Researcher: The target is bacterial aspartate 1-decarboxylase: MPVSVEVLYSKIHRAVVTDANLNYQGSITIGKSLAQAAHLHPWMKVDVLNVNNGARFTTYVIVSEEEGTICVNGAASRLVHVGDVVIIVAYALMDLEQVRQHQPFIVFVGDNNQIKENDV

The starting minibinder is: GEEEARAHARRIVANLDRGARNKEESPEDLRRIAGTTINYLLMKDPEKARAFVEELPSVPVLREKAAYLRGQQ

Predicted structure:
């Protein structure tokens, strides 16, 4: 059996939290265009890193038609405030042999969490 | 209420000020973060939006942005 490893699959870099909703099931709601650019689909596991306070938590993706939305739902909402900057990462399980050819999806955001053209 | 709105505004501004003073954030990123935050707040919580705009000038690099945001009304 080949060795499988977790590798970075996609990253949304330094988006702004737009809402935090304690009274909803644990998840992170991401605007449709941004989720599509990051190749994130509903129910995918992501880690969220809060640049402002150093918190890191795991949740799953929900997609919204409300563009630019970054809403942390459930108990994890206590780890963020509107205006905080977060990094959202998804990992994939990949055969070690395939890692050399792997390129993660890296998404940068501009104003209102719109997709910023990637210079890299 | 009003006290909550001021506390929220001061928290965000404190993070922006730290990023600016410690050179952890570029001026452009600071402006983007502030602008994105105010645009969301204007639609969802105008009291917090007002408090946030009132606090922004305490971060020097954001003074021009704050003036622009107040002119948008």
């Amino acid at each position: 059996m080949p060795v499988s490893v977790e590798v970075l699959y996609s990253k949304i870099h330094r988006a702004v939290v737009t809402d935090a909703n304690l009274n909803y099931q644990g998840s992170i709601t991401i605007g449709k265009s941004l989720a599509q650019a990051a190749h994130l689909h509903p129910w995918m596991k992501v880690d969220v890193l809060n640049v402002n306070n150093g918190a890191r938590f795991t949740t799953y993706v929900i997609v919204s038609e409300e563009e630019g939305t970054i809403c942390v739902n459930g108990a994890a909402s206590r780890l963020v405030h509107v205006g905080d900057v977060v990094i959202i990462v998804a990992y994939a399980l990949m055969d070690l042999e395939q890692v050399r050819q792997h390129q993660p999806f890296i998404v940068f955001v501009g104003d209102n969490n719109q997709i910023k053209e990637n210079d890299v | 209420g009003e006290e909550e709105a001021r506390a929220h505004a001061r928290r965000i501004v404190a993070n922006l000020d730290r990023g600016a003073r410690n050179k952890e954030e570029s001026p452009e990123d600071l402006r983007r973060i502030a602008g994105t935050t105010i645009n969301y707040l204007l639609m969802k919580d105008p009291e917090k939006a007002r408090a946030f705009v009132e606090e922004l000038p305490s971060v020097p690099v954001l003074r021009e942005k704050a003036a622009y945001l107040r002119g948008q009304q």

Modeller: All structures here, and all verdicts on whether a swap helps, harms or preserves binding, are computed rather than measured.

Researcher: Is the binder variant with T36V and K65Y better, worse or the same as the starting design for binding the target?

Modeller: Far worse, by prediction. Binder T36, in helix 2, rests against target V16 and N112 and hydrogen-bonds to the N112 backbone. Binder K65, in helix 4, has no lasting contact with the target. With both swaps, the binder cannot be placed reliably. Losing the threonine's hydrogen bond is the likelier cause, but this pair cannot separate the two effects. The start remains the working design.

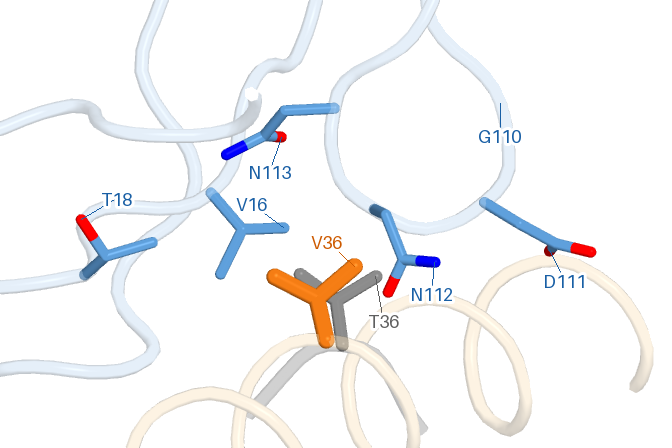
T36V is shown near target V16 and N112, with the old side chain gray, the new one orange and target residues blue. The close-ups each come from a single predicted structure, whose polar contacts are dashed; the discussion ignores those that don't recur across predictions.

Researcher: Does R18W compromise binding relative to the working design?

Modeller: No, it is predicted to match it. Binder R18, in helix 1, hydrogen-bonds to the backbone of target N52. Tryptophan finds no steady partner, while binder H8 gains contact with target H81. The arginine's bond appears dispensable, but the swap offers no advantage and is not kept.

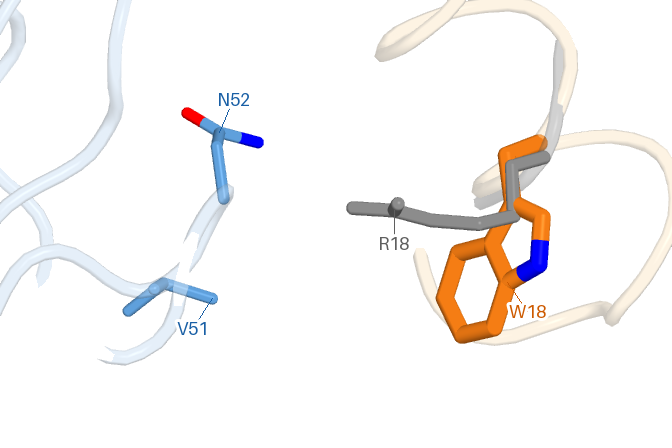
R18W is shown with target V51 and N52.

Researcher: Is it correct to say that the R32Y variant outperforms the working design?

Modeller: No, it is predicted to underperform by a wide margin. Binder R32, in helix 2, lies against target V109 and G110 and hydrogen-bonds to the backbone of target R14, despite their like charges. With tyrosine, no dependable binding arrangement emerges. A rigid, neutral ring may be a poor substitute for a flexible, positive side chain.

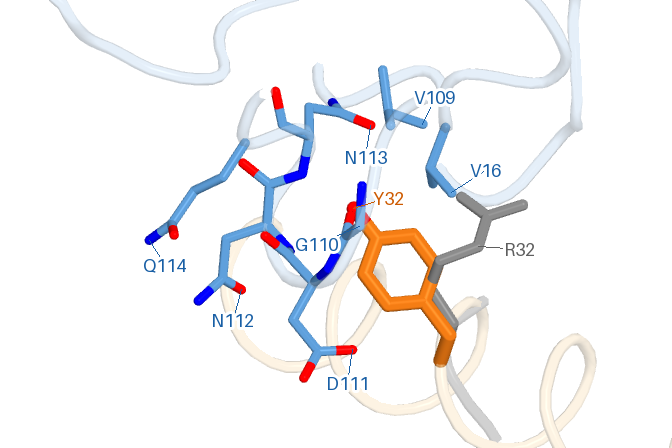
R32Y is overlaid on the earlier design's pose, beside target V109, G110 and D111.

Researcher: Is the R32Q variant predicted to be the better binder?

Modeller: No, it is predicted to be far worse than the working design, and its position on the target is uncertain. Glutamine is flexible and can donate hydrogen bonds, but it is shorter than arginine and uncharged. Polarity alone seems insufficient here, which points to reach, positive charge or both.

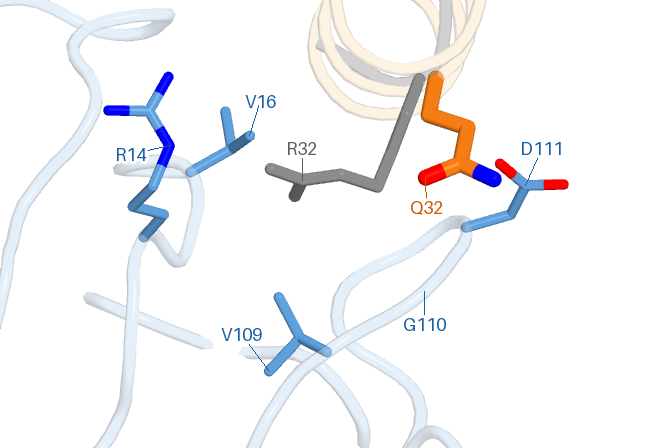
R32Q is overlaid on the earlier design's pose, beside target R14, V109 and G110.

Researcher: Does I33L make the binder–target association less stable?

Modeller: Yes, the modelled association becomes much less stable. Binder I33, in helix 2, sits against V16 and V85, two nonpolar residues on the target's strands. The leucine variant has no well-defined placement. Leucine has the same size and similar hydrophobicity but branches farther from the backbone, so this patch probably selects for shape.

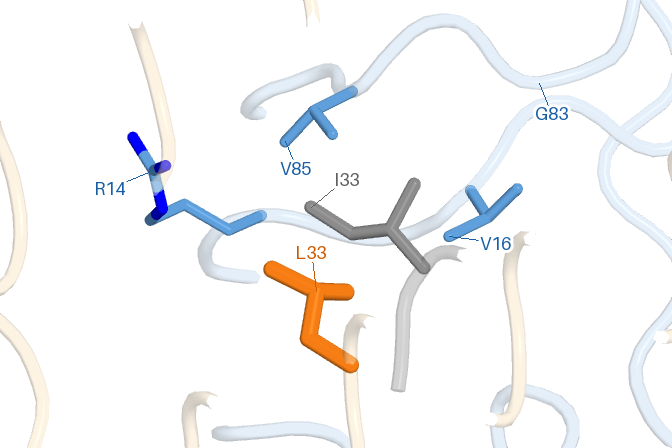
I33L is shown with target V16, G83 and V85.

Researcher: Do R32I and I33F together strengthen binding?

Modeller: No, predicted binding gets much weaker. The swaps replace both the arginine beside target V109 and G110 and the isoleucine on target V16 and V85, and the resulting complex is too uncertain to read contacts from. Lost charge and reach at binder position 32, or a bulky ring at 33, could each be responsible.

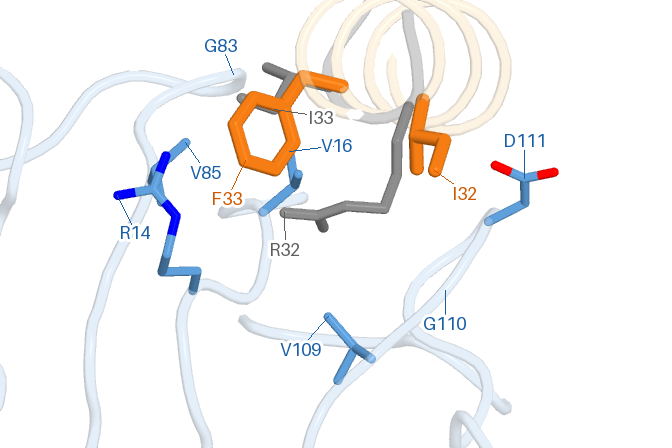
R32I and I33F are overlaid on the earlier design's pose, near target V16, V85, V109 and G110.

Researcher: How does Y40Q compare with the working design: better, worse or the same?

Modeller: Much worse, in the predictions. Binder Y40, farther along helix 2, leans on target T18, and the glutamine variant settles into no reliable pose. The broad aromatic ring plausibly supplies a packing surface that a narrow, polar side chain cannot.

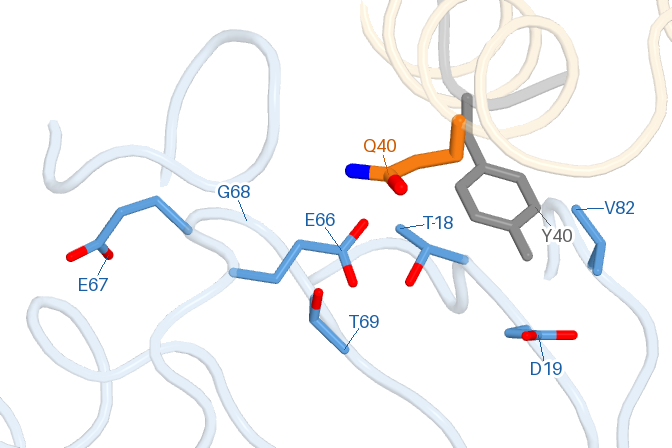
Y40Q is shown with target T18, D19 and T69.

Researcher: Does L41Q compromise binding?

Modeller: Yes, it is expected to, though less severely than Y40Q. Binder L41, in helix 2, makes a nonpolar contact with V82 in a target loop. With glutamine, the binder's placement becomes doubtful. An amide likely suits that valine poorly, since it would shed water without gaining a hydrogen bond from the valine's side chain.

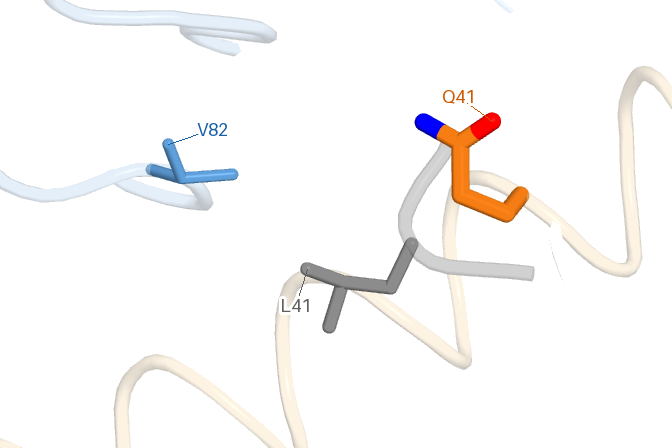
L41Q is shown with target V82.

Researcher: Would it be fair to say that H8I outperforms the working design?

Modeller: No, its computed performance is on par. Binder H8, in helix 1, hydrogen-bonds to the backbone of target V82, whereas isoleucine makes no persistent contact. That bond apparently contributes little. The working design is still the starting sequence.

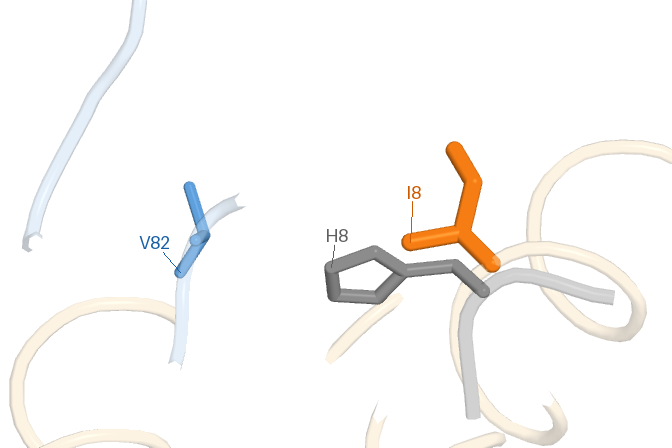
H8I is shown with target V82.

Researcher: Is the variant with T36V alone predicted to be the better binder?

Modeller: No, it is predicted to be far worse, so this swap does harm even without K65Y. Valine nearly copies threonine's shape but has a methyl in place of the hydroxyl, and the variant yields no trustworthy complex. This suggests that the hydrogen bond to the target's N112 backbone matters beyond the packing against V16.

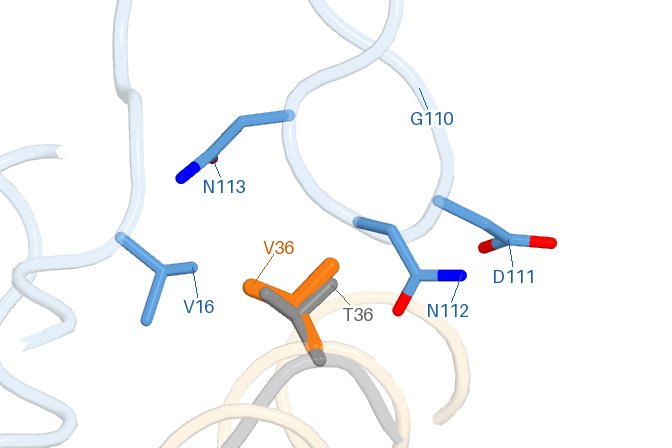
T36V is overlaid on the earlier design's pose, near target V16, N112 and N113.

Researcher: Does T36N make the association less stable?

Modeller: Yes, it is computed to be far less stable, again without a clear binding arrangement. Asparagine can hydrogen-bond, but its polar atoms sit farther out and it lacks threonine's methyl. Taken with valine, this implies that the site needs both a compact shape against target V16 and a well-placed hydroxyl for target N112.

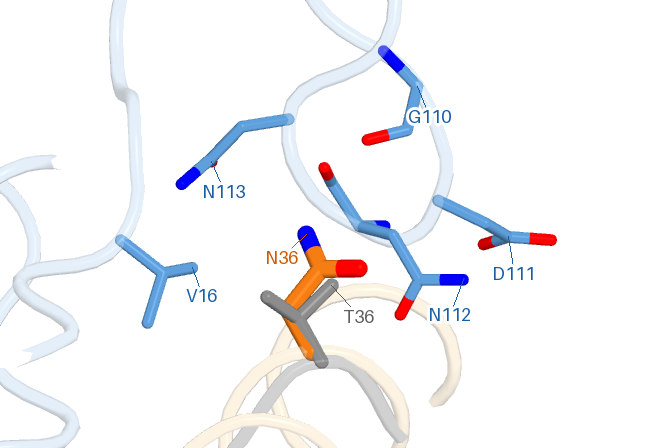
T36N is overlaid on the earlier design's pose, near target V16 and N112.

Researcher: Does T37V strengthen binding to the target?

Modeller: Yes, it greatly strengthens predicted binding, and this variant becomes the working design. Binder T37, in helix 2, touches target G83, while valine packs against target V82. Replacing a hydroxyl with a methyl probably suits this nonpolar spot, in contrast to the same swap one residue earlier.

Other contacts shift too. Binder N15 trades contact with target N52 for a hydrogen bond to the target's V82 backbone. Binder D29 gains a salt bridge with target R14, and binder I33 reaches target G83, while binder R11 loses its hold on target H81.

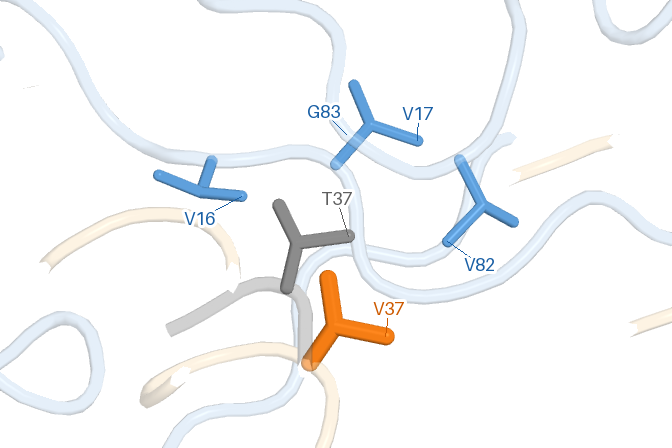
T37V is shown with target V16, V82 and G83.

Researcher: On that background, is E25A better, worse or the same?

Modeller: Better, by prediction, so it joins T37V in the working design. Binder E25, in a loop, forms a salt bridge with target R14, and alanine has no stable contact. Elsewhere, binder T36 gains contact with target N113, and binder R32 loses contact with target G110. These changes do not clearly explain the gain, though binder D29 may make another acidic partner for target R14 unnecessary.

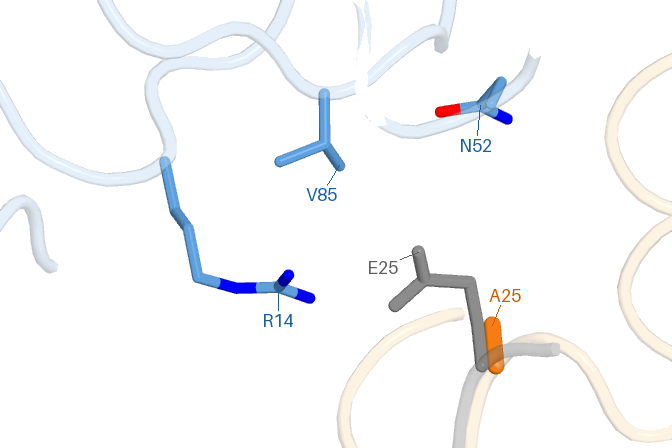
E25A is shown with target R14, N52 and V85.

Researcher: Do G19M and I38F together compromise binding relative to the working design?

Modeller: No, they are a predicted improvement, and both are carried forward. Binder G19, in helix 1, has no steady target contact, but methionine reaches target G83, where the lack of a side chain may leave room for it. Binder position 38, in helix 2, makes no lasting target contact as either residue. The methionine is a tempting explanation, but phenylalanine could help within the binder, so the credit stays with the pair.

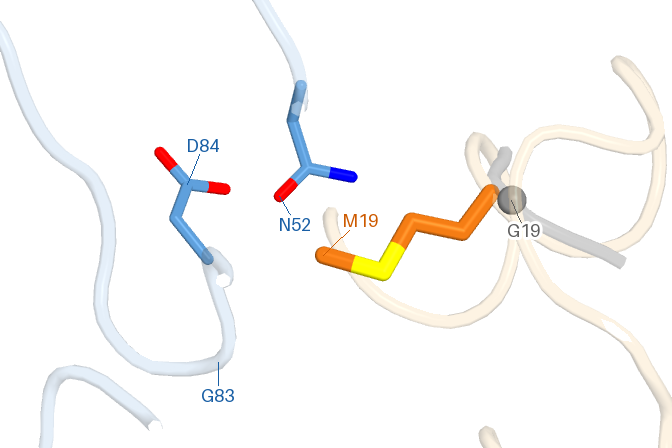
G19M is shown with target N52, G83 and D84.

Researcher: Is it correct that the R32K variant outperforms this working design?

Modeller: No, predicted performance is about level, so arginine stays. In this design, binder R32 rests against target D111, which lysine only grazes. The salt bridge from binder D29 to target R14 also disappears, as does contact between binder I33 and target V85. Tolerating lysine, but not glutamine or tyrosine, suggests a preference for a long, positive side chain near that aspartate, although those other swaps were made in the starting design.

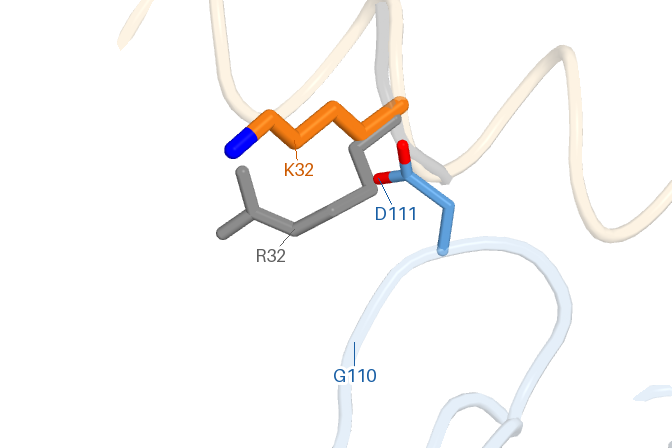
R32K is shown with target G110 and D111.

Researcher: Is the N15V variant predicted to be the better binder?

Modeller: No, it is predicted to be far worse. In the working design, binder N15 in helix 1 lies against target H81 and hydrogen-bonds to target D84 and the V82 backbone. Valine's side chain can form neither bond, which probably explains why no convincing pose emerges. Asparagine stays.

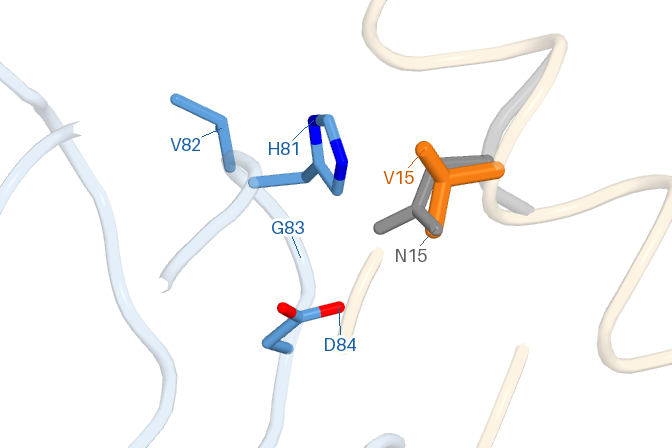
N15V is overlaid on the earlier design's pose, beside target H81, V82 and D84.

Researcher: Which design is best overall?

Modeller: The one carrying G19M, E25A, T37V and I38F. It has a confidently modelled interface and is predicted to bind far better than the start. Its sequence is: GEEEARAHARRIVANLDRMARNKEASPEDLRRIAGTVFNYLLMKDPEKARAFVEELPSVPVLREKAAYLRGQQ

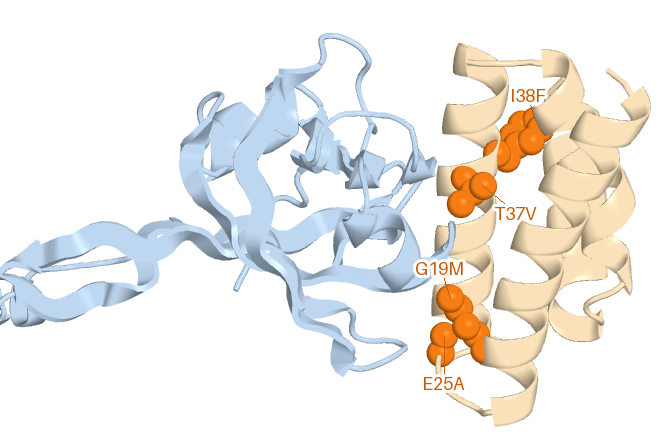
The final complex is shown with the target pale blue, the binder pale orange and side chains that differ from the start as orange spheres.

Researcher: What does this target want from a binder?

Modeller: The predictions favor a closely fitted nonpolar face on binder helix 2, with I33 against target V16, G83 and V85, and V37 against target V82. Binder position 41 prefers leucine to glutamine. Position 40 favors tyrosine, which in the final model touches target T18, D19 and T69 and hydrogen-bonds to D19.

They also favor precisely placed polar groups: binder T36 for the target's N112 backbone, and binder N15 for the target's V82 backbone and D84. Binder position 32 appears to need arginine or lysine near target D111. Binder M19, against target G83, is favored together with F38. Further contacts join binder D29 to target R14, binder N39 to target N112, and binder M43 and K44 to target E66, though no swap tests them.

Some polar contacts seem expendable: binder positions 8 and 18 tolerate swaps in the starting design, and alanine is preferred to a salt-bridging glutamate at 25. The predictions argue against removing the positive charge at 32, trading the packing residues at 40 or 41 for glutamine, putting valine at 15, and even modest-looking swaps at 33 and 36.